# Side-chain recognition between a minibinder and MraZ

The target is the transcriptional regulator MraZ from Paracoccaceae.

Target sequence: MARRFRGQFHQKVDAKGRVSIPALFRRVIEACDPDHVDGQRPNLVIHFGPRTQAFLTGYTIEAMDDIDRRIDALPRGSRARRTLELTVHGQSLPTQLDEDGRIVLPQRLRERLGLEGEAFFIAAGDSFQIWKPETFEIEEARTEAWLEEQGPDFDPFSLLPDLPGTDGGA

Starting binder sequence: SELERRLRLFIRALRRYYRTLRGASKPYSDEERARIGADAQDVAEAYDALQQAAFDNGIGPDDFYDAIDRLRPELR

Modelled complex:
């Protein structure tokens, strides 16, 4: 079962906020919902974040459960725990796919993103993001510019940490 | 037309899926789960193909989603 999101997709959004989740993403959402039974509507969590965030993040139930456990491990009353409770729990929307693999994006979130009939879905590992396509084009251009600044010989895979047990260059 | 062909395939897949569900009893056996899953996957593939054909033929998302919402209950 696939447990990581991969790919990017343009999806049409109607006036009521209905949008089909890409088929590859639906499989991950189903695989990572421990209560999902074939023929039932799988669940996910939409994190909309602070007002300045230009995208929404879709988390699987498994990914959100892991985040919840890590928050619960922080001391009660600590600044860190209170901050995460406000920014994660308080800015999340439990969401369910319908029988056709669609969700309904609330009007306030569509307006916040400035969606105009189309949304861009892009994988981010154990989550995915939903963008206004034009806004993502700007973000993509910034990433390309940063990569060009690193020079023609820069390998983005060099950003990965070395893992325990690798030869490390012997 | 290609749109009409994909619509017929979707209806056929959806009818088979609901027939499989009606013939199964919870808790599902391993064999029932496998059949339900296979039929559900066929519906999902037919839906995606139909949606693509509809959008390629200039049908907007409002009209397409409304049509599916009217059709699915009739076939359940």
């Amino acid at each position: 079962m696939a447990r990581r999101f991969r790919g990017q997709f343009h999806q049409k959004v109607d006036a009521k906020g209905r949008v089909s989740i890409p088929a590859l993403f639906r499989r991950v959402i189903e695989a990572c919902d421990p209560d999902h039974v074939d023929g039932q509507r799988p669940n996910l969590v939409i994190h909309f974040g602070p007002r300045t965030q230009a995208f929404l993040t879709g988390y699987t139930i498994e990914a959100m459960d892991d985040i919840d456990r890590r928050i619960d491990a922080l001391p009660r009353g600590s600044r860190a725990r209170r901050t995460l409770e406000l920014t994660v729990h308080g800015q999340s929307l439990p969401t369910q796919l319908d029988e056709d693999g669609r969700i309904v994006l609330p009007q306030r979130l569509r307006e916040r993103l400035g969606l105009e009939g189309e949304a861009f879905f892009i994988a981010a590992g154990d989550s995915f993001q939903i963008w206004k396509p034009e806004t993502f084009e700007i973000e993509e251009a910034r990433t390309e510019a940063w990569l060009e600044e690193q020079g023609p010989d820069f390998d983005p895979f060099s950003l990965l940490p070395d893992l325990p047990g690798t030869d490390g260059g012997a | 037309s290609e749109l009409e062909r994909r619509l017929r395939l979707f209806i056929r897949a959806l009818r088979r899926y609901y027939r499989t569900l009606r013939g199964a009893s919870k808790p599902y056996s391993d064999e029932e789960r496998a059949r339900i899953g296979a039929d559900a996957q066929d519906v999902a593939e037919a839906y995606d193909a139909l949606q693509q054909a509809a959008f390629d033929n200039g049908i907007g998302p409002d009209d397409f989603y409304d049509a599916i919402d009217r059709l699915r209950p009739e076939l359940r």

All structures and binding effects here are model predictions, and experiments might show otherwise.

## Variant 1

Ile68Phe, Arg72Lys and Arg76Tyr together are predicted to destabilize the complex severely, leaving no reliable pose. In the starting binder, Arg72 forms salt bridges with target Glu99 and Asp100, Arg76 pairs with Glu99, and Ile68 grazes Asp100. Removing one positive charge and reshaping another plausibly weakens the hold on this acidic loop.

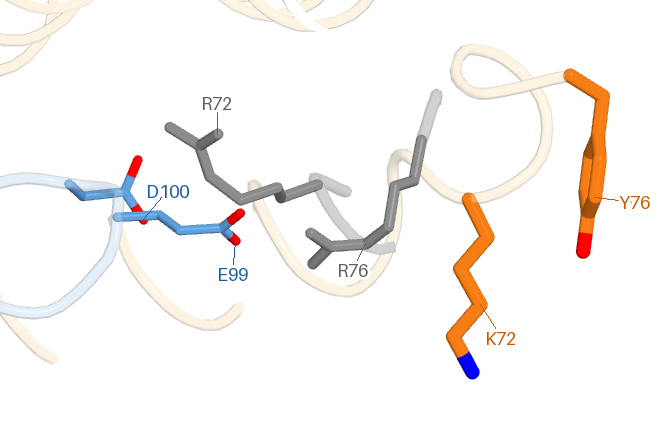
Arg76Tyr and Arg72Lys are overlaid on the earlier pose near Glu99 and Asp100, with old side chains gray, new ones orange and target residues blue. Throughout, dashed lines are the polar contacts of just the one model drawn; the text follows the consensus of the predictions, so the two can differ.

## Variant 2

Phe10Asn, Asp62Asn and Asp69Ser bring a large predicted loss, with no dependable placement. Binder Asp69 ordinarily pairs with target Arg18 and Arg102, while Asp62 hydrogen-bonds to the backbone of target Ala15. Neutralizing them removes nearby like charges but sacrifices the salt bridges. Replacing Phe10, which scarcely meets the target, may disturb the fold.

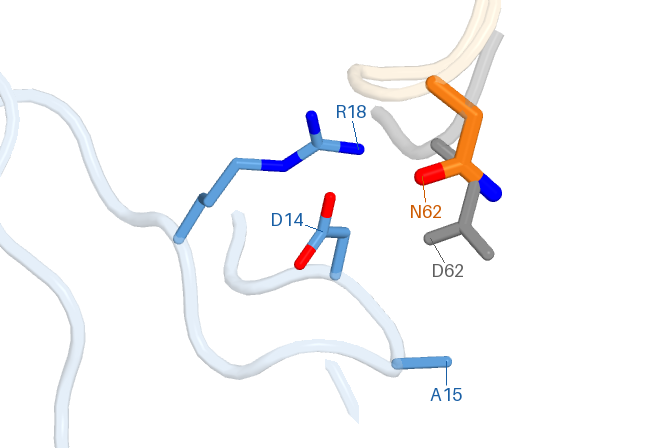
Asp62Asn is overlaid on the earlier pose beside target Asp14, Ala15 and Arg18.

## Variant 3

Phe10Ala with Ile36Asp is predicted to be highly damaging. Binder Ile36 rests against target Asp38, whereas the aspartate, probably repelled, hardly reaches it. Farther away, binder Tyr47 and Gln51 lose their hydrogen bonds to target Ser20, and Tyr65 its bond to the Lys12 backbone, suggesting a shifted interface.

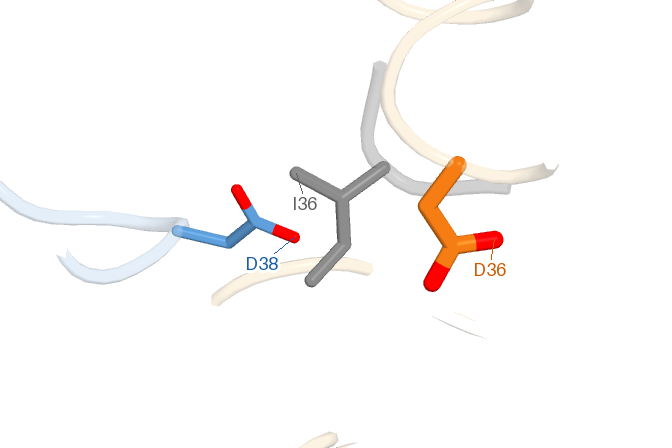
Ile36Asp is shown near target Asp38, with the old binder overlaid on the new pose.

## Variant 4

A large predicted loss follows Ala44Gly, Tyr47Arg and Asp69Glu, and the pose becomes uncertain. Binder Tyr47 normally hydrogen-bonds to target Ser20 and lies against Asp100, a fit that a flexible arginine may not reproduce. Glycine can also loosen helix 2, and glutamate lengthens a side chain already paired with target arginines.

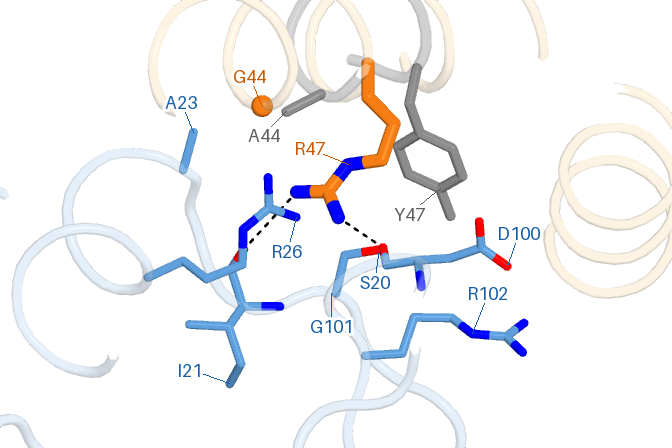
Tyr47Arg and Ala44Gly are shown near target Ser20, Arg26, Asp100 and Arg102.

## Variant 5

Tyr47Glu, Asp48His and Tyr65Asn are predicted to destabilize the complex greatly, and no convincing pose remains. Binder Tyr65 lies against target Asp14, Arg18, Val19 and Arg102 and hydrogen-bonds to Ser20 and the Lys12 backbone. Asparagine seems too small to cover that surface. The Tyr47 ring and Asp48's salt bridge to target Arg26 go too, so the cause is unresolved.

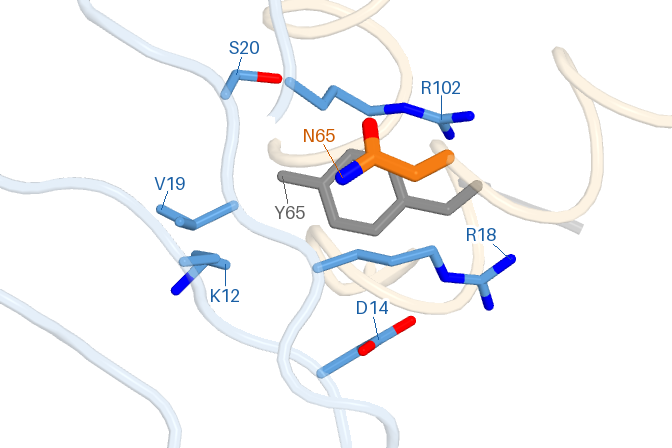
Tyr65Asn is overlaid on the earlier pose among target Lys12, Asp14, Arg18, Val19, Ser20 and Arg102.

## Variant 6

Gly37Ala, Phe55Asp and Arg72His give a steep predicted loss and no trustworthy pose. Binder Gly37 only skims target Asp38, but Phe55 leans on target Lys12, and aspartate offers little comparable nonpolar surface. Histidine, short and mostly neutral, is unlikely to sustain Arg72's salt bridges.

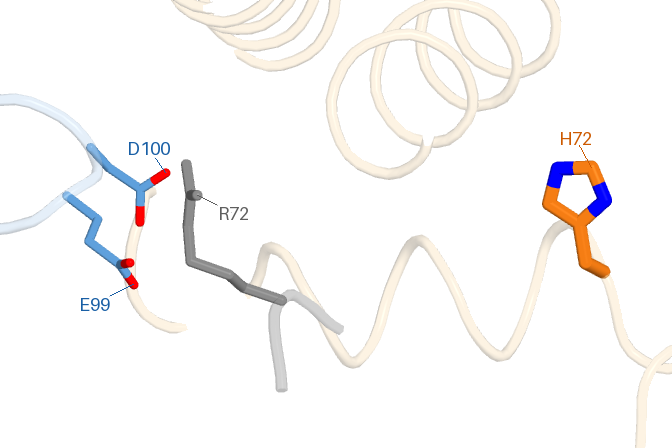
Arg72His is overlaid on the earlier pose beside target Glu99 and Asp100.

## Variant 7

Asp48Ala with Tyr65Gln is predicted to be very damaging, leaving the binder's position unsettled. Alanine cannot pair with target Arg26. Glutamine can hydrogen-bond but lacks a broad, flat face, which hints that polarity alone is insufficient at binder position 65.

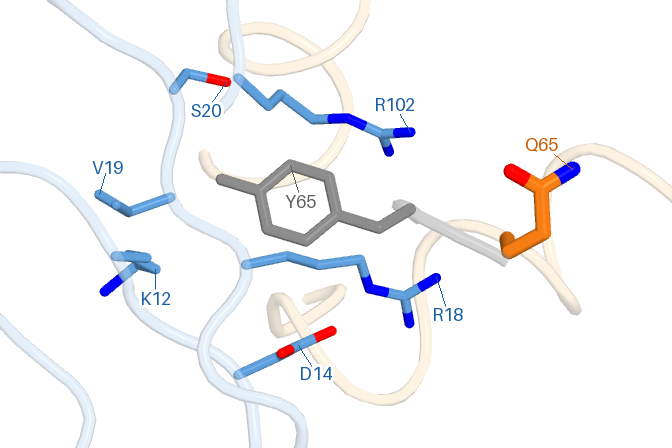
Tyr65Gln is overlaid on the earlier pose near target Asp14, Arg18, Val19, Ser20 and Arg102.

## Variant 8

With Tyr18Pro and Tyr65Lys, the predicted loss is again large and the pose unreliable. Lysine would replace the ring with a positive charge beside target Arg18 and Arg102. Binder Tyr18 only brushes target Glu99, but proline may distort helix 1.

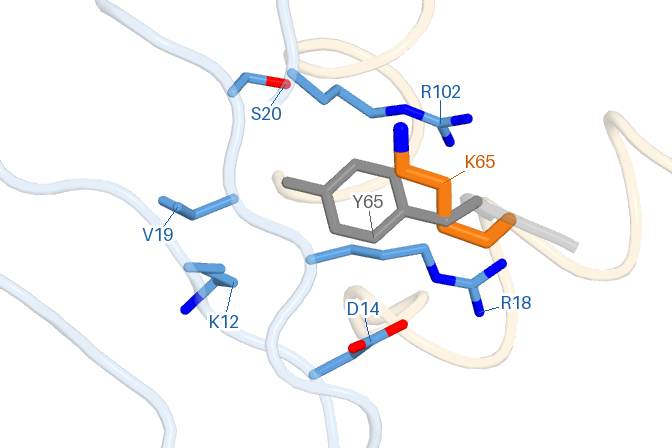
Tyr65Lys is overlaid on the earlier pose near target Asp14, Arg18 and Arg102.

## Variant 9

Leu21Arg and Tyr65Phe are predicted to destabilize the complex sharply, with no credible pose. Phenylalanine keeps the ring and drops only the hydrogen-bonding hydroxyl. Binder Leu21 has no lasting target contact, so any harm from arginine may act through the fold. This pair cannot separate the two effects.

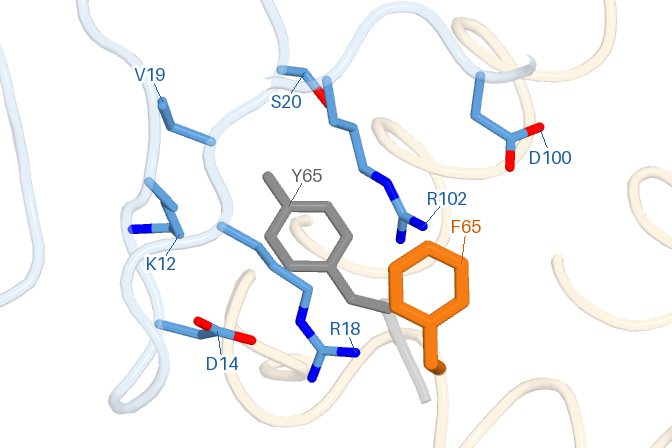
Tyr65Phe is overlaid on the earlier pose near target Lys12, Arg18, Val19, Ser20 and Arg102.

## Variant 10

Ile36Leu with Tyr65Asn produces a major predicted loss and an uncertain placement. Leucine preserves the nonpolar character of the binder residue facing target Asp38. The missing ring at position 65 is therefore the likelier cause, though it is not isolated.

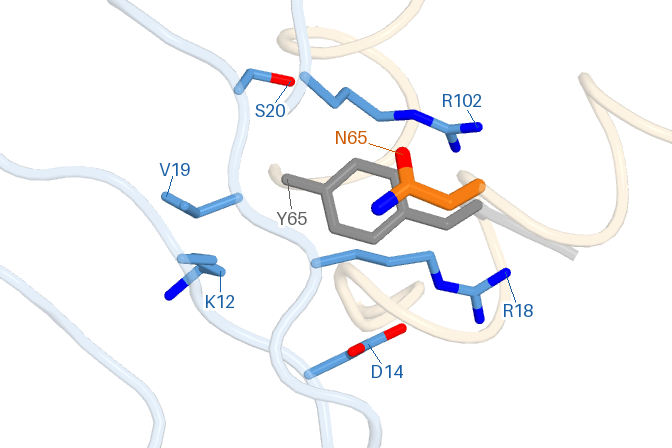
Tyr65Asn is overlaid on the earlier pose beside target Asp14, Arg18, Val19 and Arg102.

## Variant 11

Tyr17Leu, Tyr18Ile and Tyr47Gln are predicted to be strongly damaging, and no firm pose emerges. Binder Tyr17 and Tyr18 make only glancing contact with target Gly39 and Glu99, while Tyr47 engages Ser20 and Asp100. Losing these rings could impair both the interface and the binder's own packing. The starting design is still the running best.

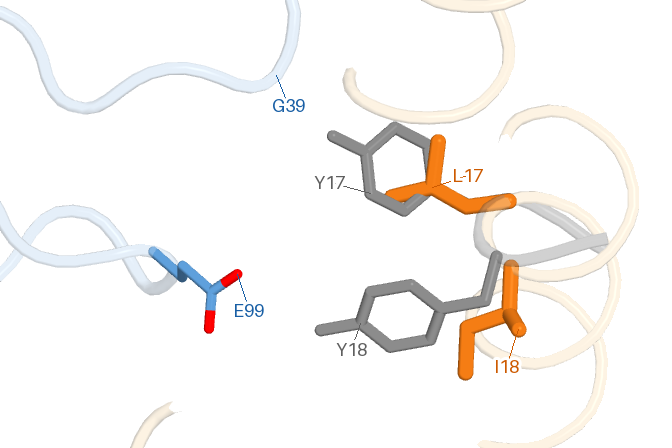
Tyr18Ile and Tyr17Leu are overlaid on the earlier pose near target Glu99 and Gly39.

## Variant 12

Asp48Asn, Pro61Ala and Tyr65Phe are predicted to stabilize the complex, and all are carried into a new running best. Binder Phe65 gives up tyrosine's bonds to target Ser20 and Lys12 but still covers Asp14, Arg18, Val19 and Arg102, keeping its backbone hydrogen bond to Arg102. The hydroxyl thus appears dispensable here, casting suspicion on Leu21Arg in variant 9.

Binder Ala61 keeps proline's contacts with target Lys12 and Asp14, while Asn48 trades the Arg26 salt bridge for a light touch on target Ala23. These contacts do not explain the gain.

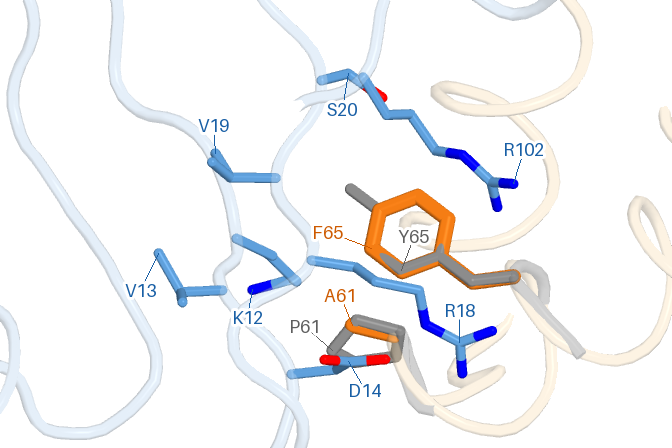
Tyr65Phe and Pro61Ala are shown against target Lys12, Asp14, Arg18, Val19, Ser20 and Arg102.

## Variant 13

Gln41Arg with Gly60Ser is predicted to be advantageous, and both join the running best. Binder Gln41 only grazes target Arg27, whereas arginine forms a salt bridge with target Asp38, which may outweigh the like charge of Arg27 nearby. Binder Ser60 makes no persistent target contact but could steady the loop before helix 3.

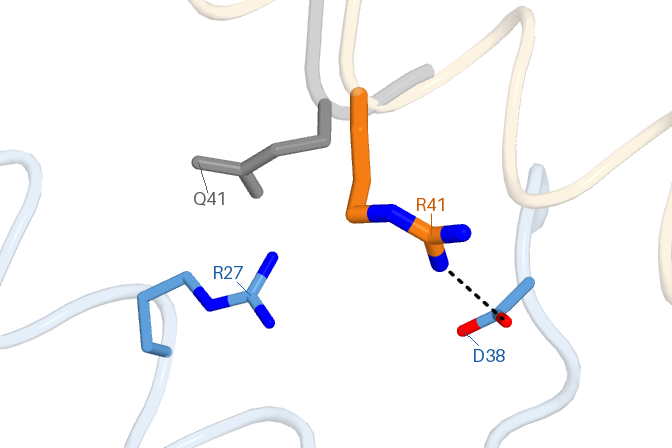
Gln41Arg is shown with target Arg27 and Asp38.

## Variant 14

Lys26Glu and Leu71Ile are predicted to be tolerated, with essentially no change, and neither is kept. These binder positions, in a loop and helix 3 respectively, have no stable target contact before or after, which probably explains why even a charge reversal matters little.

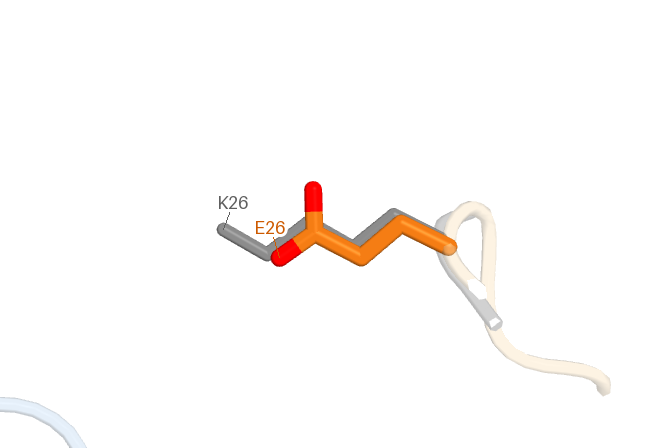
Lys26Glu is shown with no target residue close enough to draw.

## Variant 15

Lys26Glu, Ala38Ser and Ile68Val yield a predicted loss. Binder positions 26 and 38 stay clear of the target, and Val68 brushes target Asp100 as isoleucine does, so the contacts offer no explanation. Since variant 14 accommodates Glu26, weaker helices or internal packing from the other mutations are a possible cause.

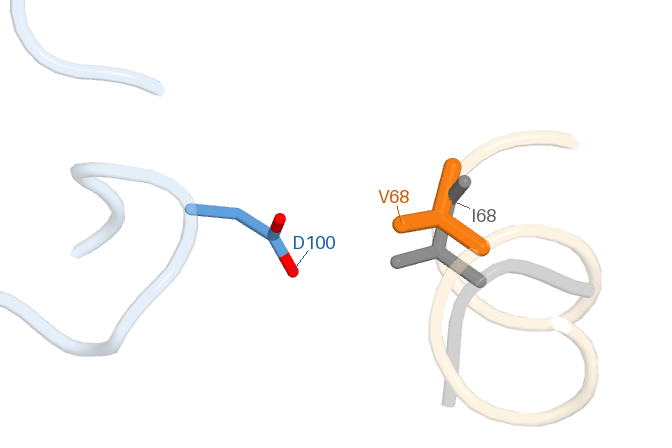
Ile68Val is shown beside target Asp100.

## Variant 16

Gly37Ala, Tyr47Phe and Asn48Asp are predicted to destabilize the complex substantially. Binder Ala37 now presses against target Asp38, and Asp48 restores the salt bridge to Arg26. However, Phe47 cannot hydrogen-bond to target Ser20 and sits only loosely against Asp100, while binder Phe65 loses its Val19 contact and backbone bond to Arg102. The hydroxyl at position 47 may help seat the interface, although alanine could also displace it.

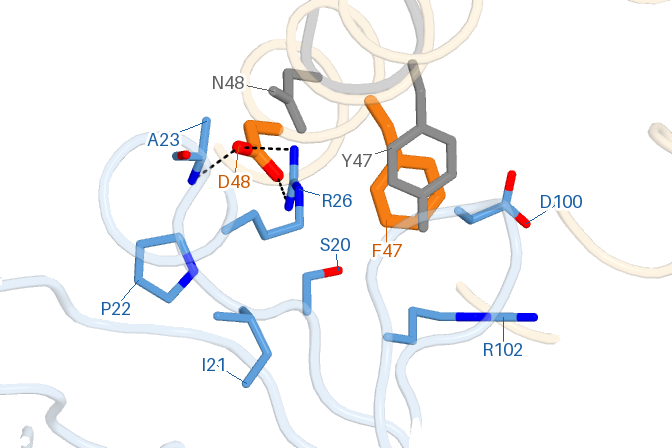
Tyr47Phe and Asn48Asp are shown near target Ser20, Ala23, Arg26, Asp100 and Arg102.

## Variant 17

Ala61Val, Asp66Tyr and Arg76Lys cause a heavy predicted loss, with no reliable pose. Tyrosine cannot replace binder Asp66's salt bridges to target Lys16 and Arg18. Branched valine may crowd target Lys12 and Asp14, and lysine may reach Glu99 less well than arginine.

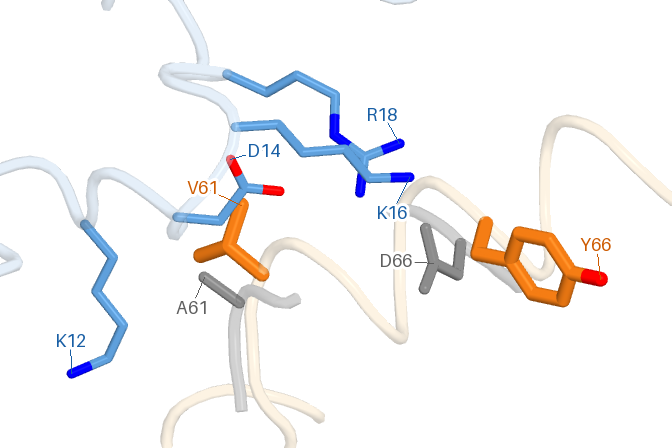
Ala61Val and Asp66Tyr are overlaid on the earlier pose near target Lys12, Asp14, Lys16 and Arg18.

## Variant 18

Ala40Ile with Asp66Glu is predicted to be damaging. Binder Ile40 gains contact with target Asp38, but binder Tyr17 loses the hydrogen bond it makes to the target Gly39 backbone in the running best, perhaps through crowding. Glu66 pairs with target Arg18 but no longer Lys16, suggesting that length matters as well as charge.

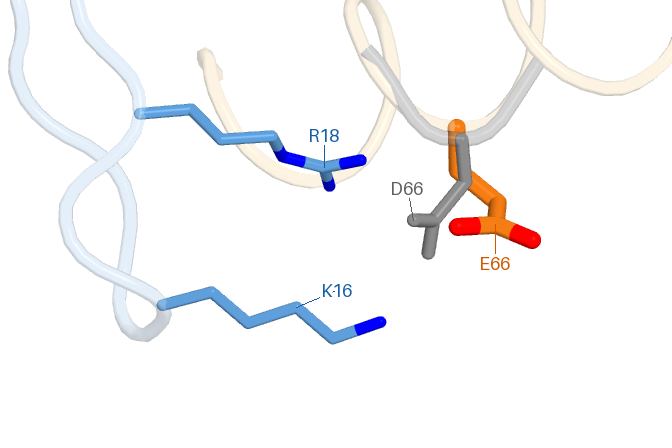
Asp66Glu is shown with target Lys16 and Arg18.

## What the predictions favor

The best design is variant 13, carrying Gln41Arg, Asp48Asn, Gly60Ser, Pro61Ala and Tyr65Phe. It has a confidently modelled interface and a large predicted gain over the start.

Final binder sequence: SELERRLRLFIRALRRYYRTLRGASKPYSDEERARIGADARDVAEAYNALQQAAFDNGISADDFFDAIDRLRPELR

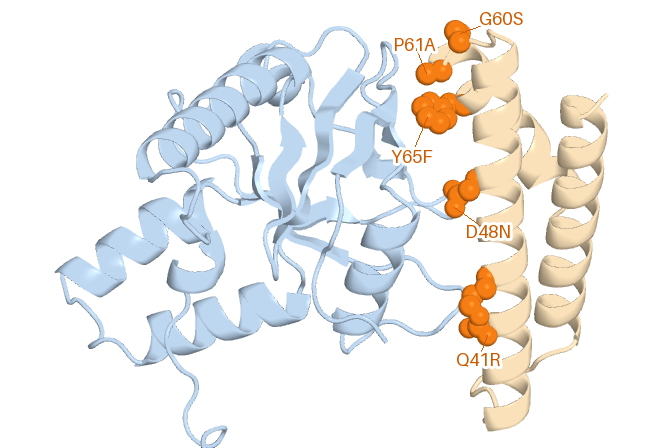
The final complex shows the target in pale blue, the binder in pale orange and side chains that differ from the start as orange spheres.

Because mutations come in groups, individual preferences remain inferences. The predictions favor an aromatic ring at binder position 65, where phenylalanine suffices against target Arg18, Val19 and Arg102. They favor tyrosine at 47, joining binder Gln51 in hydrogen bonding to target Ser20. Binder Phe55 and a compact residue at 61 cover target Lys12.

Around this center, complementary charges are favored: binder Asp66 and Asp69 for target Lys16, Arg18 and Arg102, binder Arg72 and Arg76 for target Glu99 and Asp100, and binder Arg41 for target Asp38. A salt bridge to target Arg26 appears optional.

The predictions argue against nonaromatic residues at binder position 65, replacing Tyr47, placing an acid at 36, and neutralizing or resizing the charged side chains of helix 3 that form salt bridges. They also counsel against proline or new charges where helix 1 may support the fold.